# Nanobody design against a Planctomycetia carrier domain-containing protein

The target was a carrier domain-containing protein from Planctomycetia, possibly just one domain of it.

Target sequence: MRTTDELLEALGNVVRQTFPDRDFPDSVDLDTRAFGDLGLASIDLVVLAERLDAHFGRRLPFGVFLKGLRDRGAEDLSLGDLVAFLQQHAG

Starting nanobody (numbered sequentially along the chain): EVQLVESGGGLVQAGGFLRLSCELRGSTFSRNIMAWFRQAPGKEREFVAGMDWEGNTSEFVKGRFTISRDNAKSTVYLQMSSLKPEDTAIYFCARAEGDGNKLGFGLDPYWGRGTQVTVSS

Nothing was measured in the lab: every structure and every effect described here came from a computational prediction.

## CDR2 and the surface around target Ile43

Round 1 combined p.Gly50Asp, p.Asn56Met and p.Gly104Asp in the nanobody, and the variant was expected to be a much weaker binder than the parent sequence, meaning the best design so far. Gly50 in CDR2 had grazed target Ile43, Asn56 had rested against target Ala41, and Gly104 in CDR3 had brushed target Arg70. The variant could not be placed reliably on the target, so no single mutation could be blamed, and none was kept.

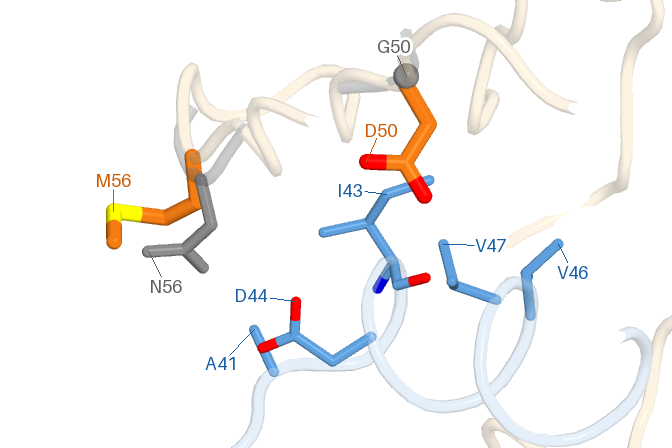
Mutations p.Gly50Asp and p.Asn56Met, overlaid on the parent's pose near target Ala41, Ile43 and Asp44, with old side chains gray, new ones orange and target residues blue. Only one of the repeated predictions is pictured each time, with dashes for its possible hydrogen bonds; the text follows the consensus of the predictions, so the two can differ.

Round 2 tested p.Gly50Arg alone, which was also expected to give a far weaker binder. The light touch on target Ile43 gave way to a complex with no dependable orientation. Position 50 may have had little room for a charged side chain of either sign, and the glycine stayed.

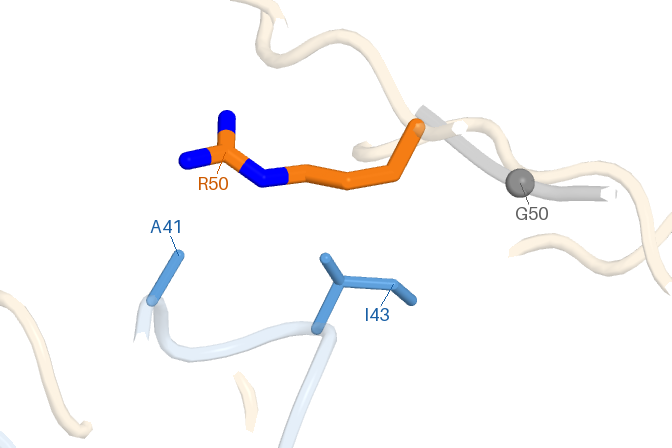
Mutation p.Gly50Arg beside target Ala41 and Ile43.

In round 3, p.Ser58Val and p.Lys102Arg produced an expected stronger binder, which became the parent sequence. Ser58 in CDR2 had only skimmed target Phe19, Arg22, Ile43, Asp44 and Val47, whereas valine settled against all of these except Arg22. A branched, nonpolar side chain plausibly suited this largely hydrophobic patch. In CDR3, Arg102 repeated the lysine's contact with target Phe35 and its backbone hydrogen bond to target Ser42. The contacts pointed toward the valine, although the round did not isolate it.

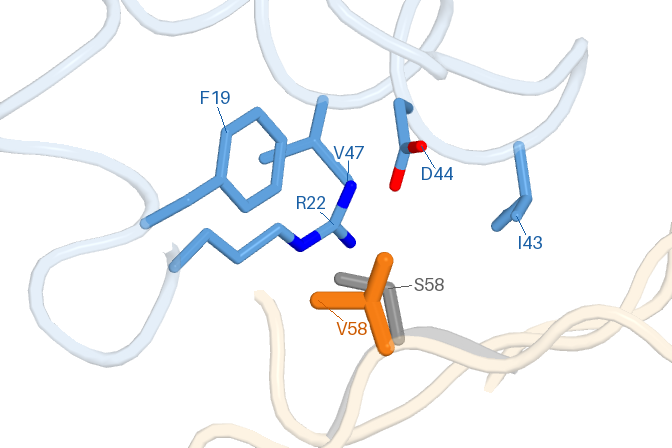
Mutation p.Ser58Val among target Phe19, Arg22, Ile43, Asp44 and Val47.

## The loops along the target's helical face

Round 4 paired p.Phe105Trp with p.Leu107Tyr in CDR3; the expected result was a weaker binder. Phe105 had lain against target Ser42, Leu45, Val46 and Leu66, and tryptophan retained all but Ser42. Leu107 had covered target Val46, Phe62, Gly63 and Leu66. Tyrosine kept only Phe62 of these, while reaching Ala49 and hydrogen bonding to Asp53. The new polar bond apparently did not repay the lost packing, and both mutations were dropped.

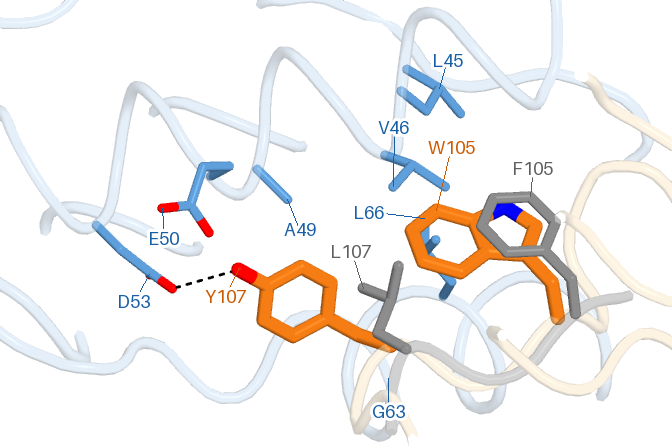
Mutations p.Leu107Tyr and p.Phe105Trp with target Leu45, Val46, Ala49, Asp53 and Leu66.

With p.Asp52Phe, round 5 was expected to yield a much weaker binder. Asp52 in CDR2 had sat against target Ile43 and hydrogen bonded to its backbone. That residue lies near the start of a helix, where free backbone amides often welcome a carboxylate. Phenylalanine could offer no such bond, and the variant found no convincing placement, so the aspartate remained.

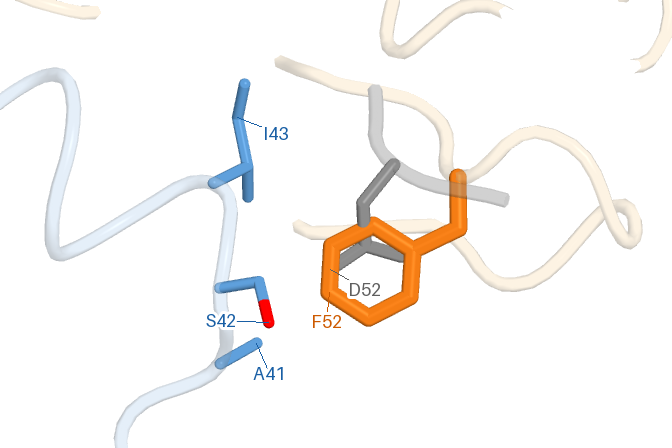
Mutation p.Asp52Phe next to target Ala41, Ser42 and Ile43.

Round 6 brought together p.Trp53Tyr, p.Gly100Pro and p.Leu107Gly, and a far weaker binder was expected. Tyrosine in CDR2 lost the contact Trp53 had made with target Ser42, while position 100 in CDR3 had no lasting contact as either residue. Gly107 merely brushed target Gly63, giving up the leucine's hold on Val46, Phe62 and Leu66, and binder Phe105 slipped off target Ser42. Uncovering that nonpolar surface was a likely cost, though proline may also have constrained the loop. The parent sequence stood.

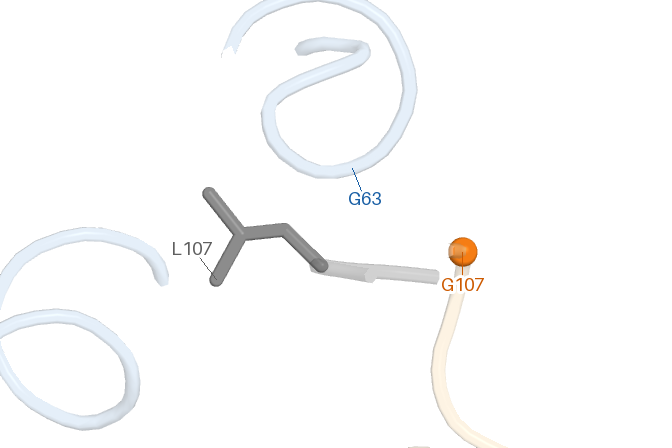
Mutation p.Leu107Gly near target Gly63, with the old binder overlaid on the new pose.

The round 7 variant, carrying p.Thr57Ile and p.Val58Gln in CDR2, was expected to be a much weaker binder. Thr57 had lightly touched target Arg22 and Ile43, and isoleucine grazed only Ile43. Gln58 preserved the valine's contacts with target Phe19, Ile43 and Val47 and turned the one with Asp44 into a hydrogen bond. Burying a polar amide there may have been costly, but the contacts alone did not explain so large a drop. Neither mutation went forward.

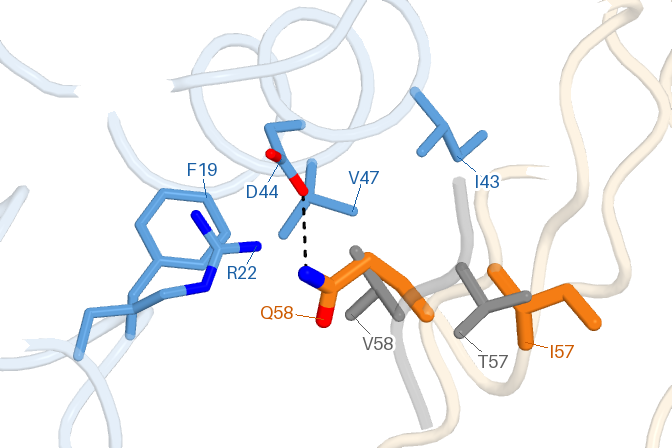
Mutations p.Val58Gln and p.Thr57Ile facing target Phe19, Arg22, Ile43, Asp44 and Val47.

Round 8 introduced p.Ile33Val, p.Arg102Glu and p.Asp108Glu, giving what was expected to be a far weaker binder. In CDR1, Ile33 had leaned on target Ser42 and Val46; the shorter valine met Ile43 instead, and binder Asp52 lost its bond to the target backbone. Glu102 kept the arginine's contacts with target Phe35 and Ser42, and position 108 in CDR3 still had no stable partner. Either the CDR1 change or the new negative charge near target Glu75 could have contributed. All three were discarded.

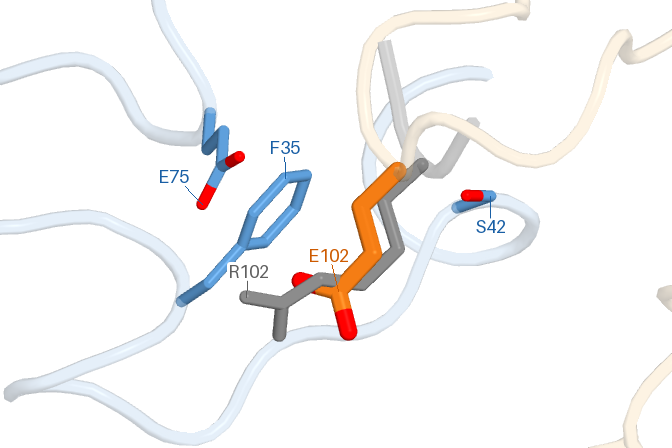
Mutation p.Arg102Glu with target Phe35, Ser42 and Glu75.

## CDR3 and the surface from target Phe35 to Arg70

Round 9 isolated p.Phe105Trp, and the variant was expected to be a weaker binder. Tryptophan stayed against target Val46 and Leu66 but lost the phenylalanine's contacts with Ser42 and Leu45. In this loop context the larger ring seemed to seat less fully, and the parent sequence was unchanged.

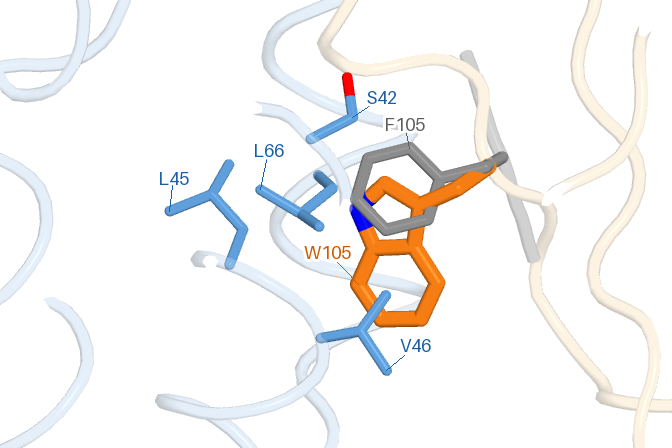
Mutation p.Phe105Trp among target Ser42, Leu45, Val46 and Leu66.

In round 10, the CDR3 mutations p.Ala96Tyr, p.Asn101Arg and p.Phe105Trp were together expected to make a stronger binder. Tyr96 reached target Val46, where alanine had made no regular contact. Arg101, like the asparagine, only grazed target Arg70. Trp105 now kept all the phenylalanine's partners, hydrogen bonded to target Ser42 and used its backbone to bond with target Arg70, although binder Asp99 lost its salt bridge to that arginine.

Since tryptophan alone had been unfavorable, one or both accompanying mutations presumably helped it fit or outweighed its cost. The three went forward together as the new parent sequence.

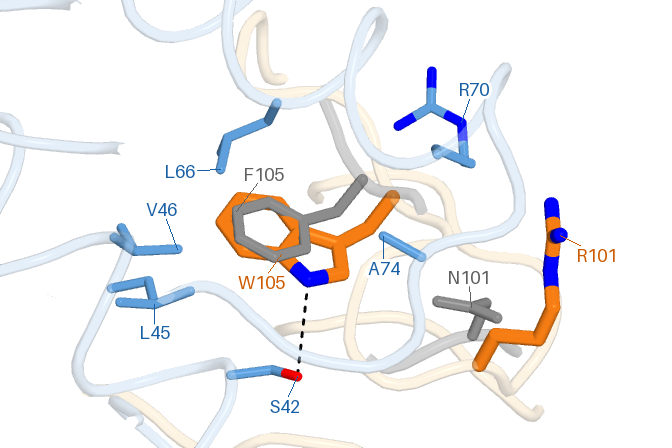
Mutations p.Phe105Trp and p.Asn101Arg with target Ser42, Leu45, Val46, Leu66 and Arg70.

Round 11 made p.Asn56Trp and p.Arg102Trp, for an expected much weaker binder. Trp56 extended the contact with target Ala41 to Ile43 and hydrogen bonded to Asp44. Trp102 spread from target Phe35 across Leu69, Arg70 and Ala74 through Leu77, bonding to the Ala74 backbone.

The whole nanobody shifted, however. Binder Arg101 took over position 102's contacts with target Phe35 and Ser42, binder Ile33 traded target Val46 for Ile43, and binder Asp52 left Ile43 entirely. The bulky rings appeared to gain local contacts at the expense of the original fit, and they were not retained.

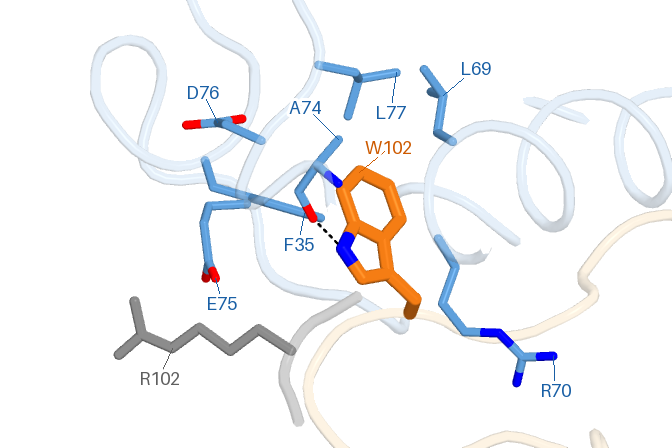
Mutation p.Arg102Trp near target Phe35, Leu69, Arg70 and Ala74 through Leu77, with the old binder overlaid on the new pose.

Round 12, with p.Val58Gly and p.Arg102Gly, was likewise expected to give a far weaker binder. Gly58 lost target Phe19 and Asp44 and only skimmed Ile43 and Val47. Gly102 kept the backbone bond to target Ser42 but no longer covered Phe35. Binder Asp52 lost its hydrogen bond, Trp53 left target Ser42, and binder Arg45 came close to the like-charged target Arg59. New contacts from framework Phe47 to target Val46 and Glu50 evidently did not compensate, and the variant was set aside.

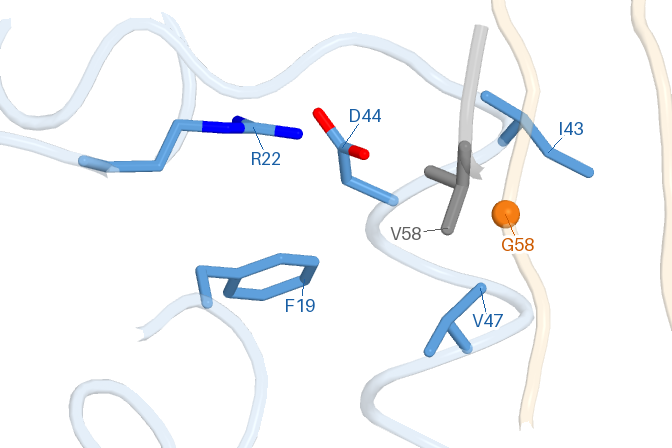
Mutation p.Val58Gly opposite target Phe19, Arg22, Ile43, Asp44 and Val47.

A much weaker binder was expected from p.Ile33Tyr, p.Arg102His and p.Leu103Trp in round 13. In the parent, Ile33 had touched target Ser42 and Val46, and Arg102 had engaged Phe35 and Ser42. Leu103 had nestled against target Phe35, Ala74, Glu75 and Asp76, with a backbone bond to Arg70. The added rings may have crowded these sites, but without a trustworthy model of the complex the cause stayed open. None was kept.

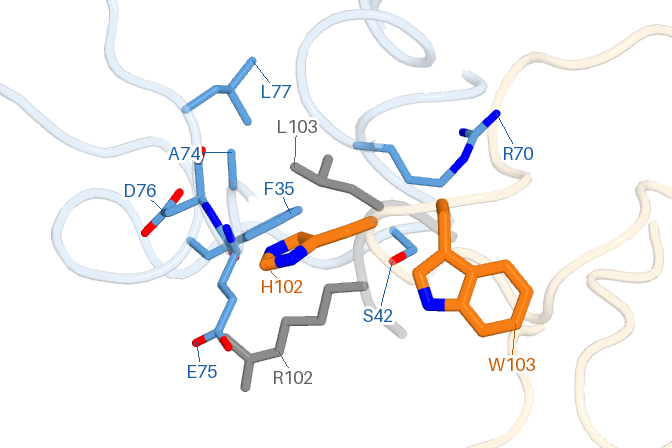
Mutations p.Leu103Trp and p.Arg102His, overlaid on the parent's pose near target Phe35, Ser42, Arg70 and Ala74 through Leu77.

Round 14 changed only p.Gly106Ser in CDR3, and this variant was expected to be a stronger binder. Neither glycine nor serine touched the target consistently. Neighboring Leu107 regained target Leu66, while binder Val58 lost target Asp44. Serine is less flexible than glycine and may have steadied the loop between Trp105 and Leu107, though the contacts could not establish this. The variant became the parent sequence.

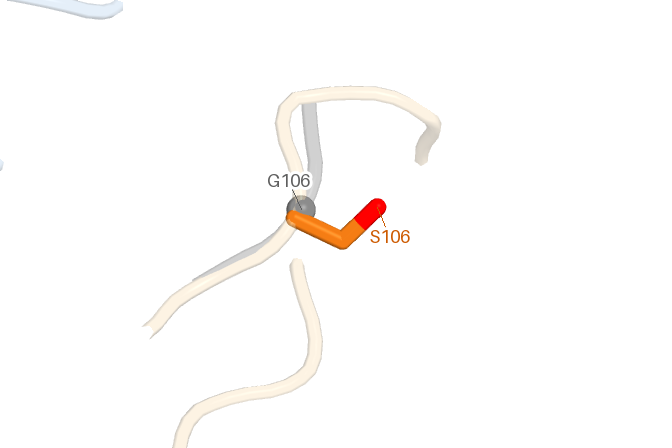
Mutation p.Gly106Ser, with no target residue near enough to be drawn.

Round 15 combined p.Tyr96Leu, p.Gly104Trp and p.Trp105Thr, which were expected to leave a far weaker binder. Leu96 maintained the contact with target Val46, and Trp104 reached it too, where glycine had only brushed Arg70. Thr105 lay against target Lys67 and Arg70, abandoning the tryptophan's hydrogen bonds and its seat on Ser42, Leu45, Val46 and Leu66. Binder Arg101 gained contact with target Arg70, but Leu107 lost Ala49 and Gly63. A ring at 104 apparently could not stand in for one at 105, and the parent sequence was retained.

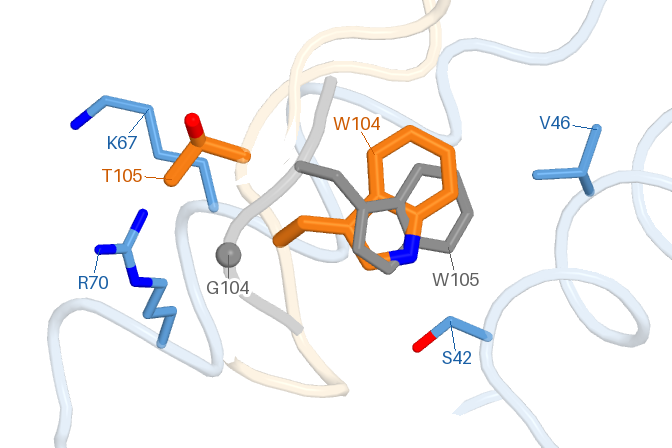
Mutations p.Trp105Thr and p.Gly104Trp near target Ser42, Val46, Lys67 and Arg70, with the old binder overlaid on the new pose.

## The contacts around target Ser42 and Ile43

In round 16, p.Asp52Met alone was expected to produce a much weaker binder. Methionine touched target Ser42 and Ile43 but lacked the aspartate's bond to the Ile43 backbone. Binder Ile33 moved from target Val46 to Ile43, Trp53 lost Ser42, and Asn56 lost Ala41. Together with round 5, this suggested that the small polar side chain positioned the surrounding loops in a way that nonpolar bulk could not. Asp52 stayed.

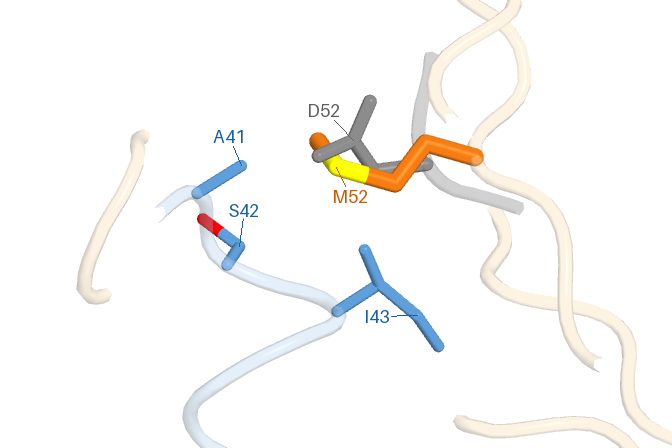
Mutation p.Asp52Met beside target Ala41, Ser42 and Ile43.

Round 17 made the reversion p.Arg102Lys, expected to be about as strong a binder as the parent sequence. Lysine reproduced both the contact with target Phe35 and the backbone bond to target Ser42. Either long, basic side chain seemed to serve, which supported Val58 as the source of round 3's gain, albeit in a later background. Arginine was left in place.

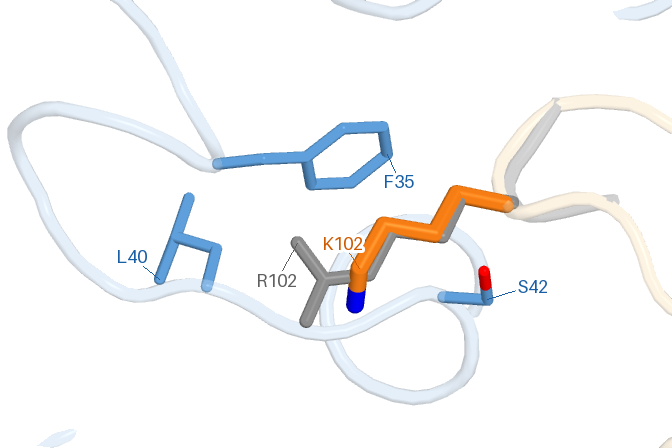
Mutation p.Arg102Lys with target Phe35, Leu40 and Ser42.

For round 18, p.Ile33Val and p.Val58Pro, the expectation was a far weaker binder. As in round 8, Val33 exchanged target Ser42 and Val46 for Ile43, and binder Asp52 lost its hydrogen bond. Pro58 held target Ile43 but not Phe19 or Val47. Binder Phe60 also left target Arg51, and Trp105 left Leu66. The recurring pattern hinted that Ile33 helped position Asp52, though valine was never tested alone. Both mutations were dropped.

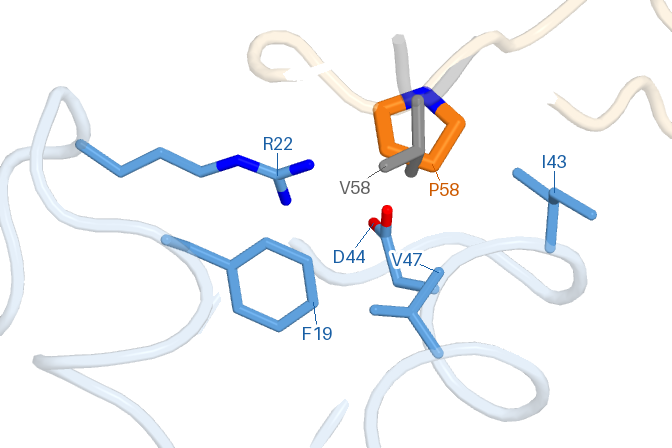
Mutation p.Val58Pro among target Phe19, Arg22, Ile43, Asp44 and Val47.

Round 19 altered CDR2 with p.Trp53Asn, p.Asn56Tyr and p.Val58Asn, and the result was expected to be a much weaker binder. Asn53 lost the tryptophan's contact with target Ser42, while Tyr56 still met target Ala41. Asn58 kept target Ile43 and hydrogen bonded to Asp44 but gave up Phe19 and Val47, and binder Leu107 lost target Gly63. As in round 7, a polar bond from position 58 did not rescue the variant, which was not carried forward.

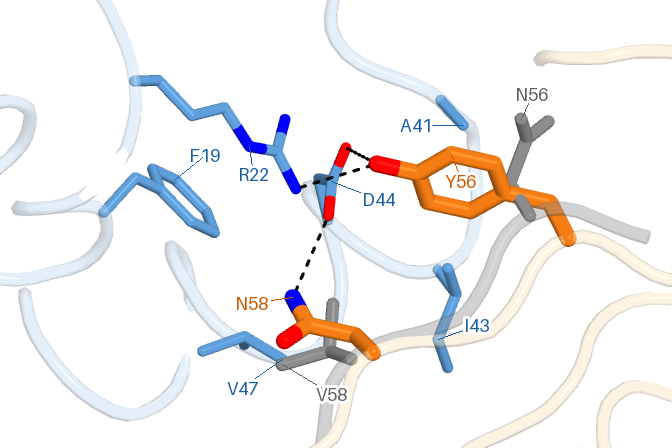
Mutations p.Val58Asn and p.Asn56Tyr with target Phe19, Ala41, Ile43, Asp44 and Val47.

## The interface as a whole

The best design came from round 14 and carried p.Ser58Val, p.Ala96Tyr, p.Asn101Arg, p.Lys102Arg, p.Phe105Trp and p.Gly106Ser. Its interface was modelled with confidence, and it was expected to be a far stronger binder than the starting nanobody.

Final sequence: EVQLVESGGGLVQAGGFLRLSCELRGSTFSRNIMAWFRQAPGKEREFVAGMDWEGNTVEFVKGRFTISRDNAKSTVYLQMSSLKPEDTAIYFCARYEGDGRRLGWSLDPYWGRGTQVTVSS

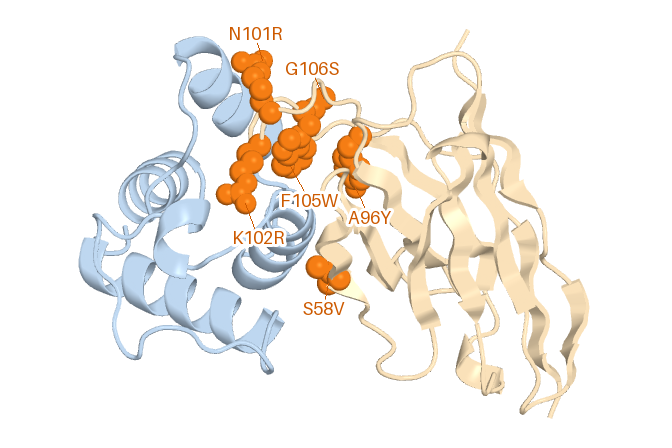
The final complex, with the target pale blue, the binder pale orange and the side chains that differ from the start shown as orange spheres.

The predictions favored nonpolar coverage of the target's helical face, held in place by selected hydrogen bonds. In CDR3, that meant an aromatic ring at 105 over target Leu45, Val46 and Leu66, and leucine at 107 over Val46, Ala49, Phe62, Gly63 and Leu66. Tryptophan at 105 was favored only alongside Tyr96 and Arg101, and serine was preferred to glycine at 106. Arginine or lysine at 102, together with Leu103, covered target Phe35 while their backbones bonded to Ser42 and Arg70.

Elsewhere, the models favored Asp52 bonded to the backbone of target Ile43, Gly50 close by, and compact, nonpolar Val58 against target Phe19, Ile43 and Val47. Binder Ile33 and Trp53 flanked target Ser42. The framework contributed too, with Phe37, Phe47 and Phe60 along target Val47, Glu50 and Arg51, and Lys62 in a salt bridge with target Asp21.

The clearest changes to avoid, by these predictions, were arginine at 50 and nonpolar replacements at 52. With less certainty, because they came in combinations, the predictions also disfavored glycine, proline or polar amides at 58, small residues at 105 or 107, replacing Ile33 or Trp53, and bulky rings at 56 and 102 that gained contacts while displacing the rest of the interface.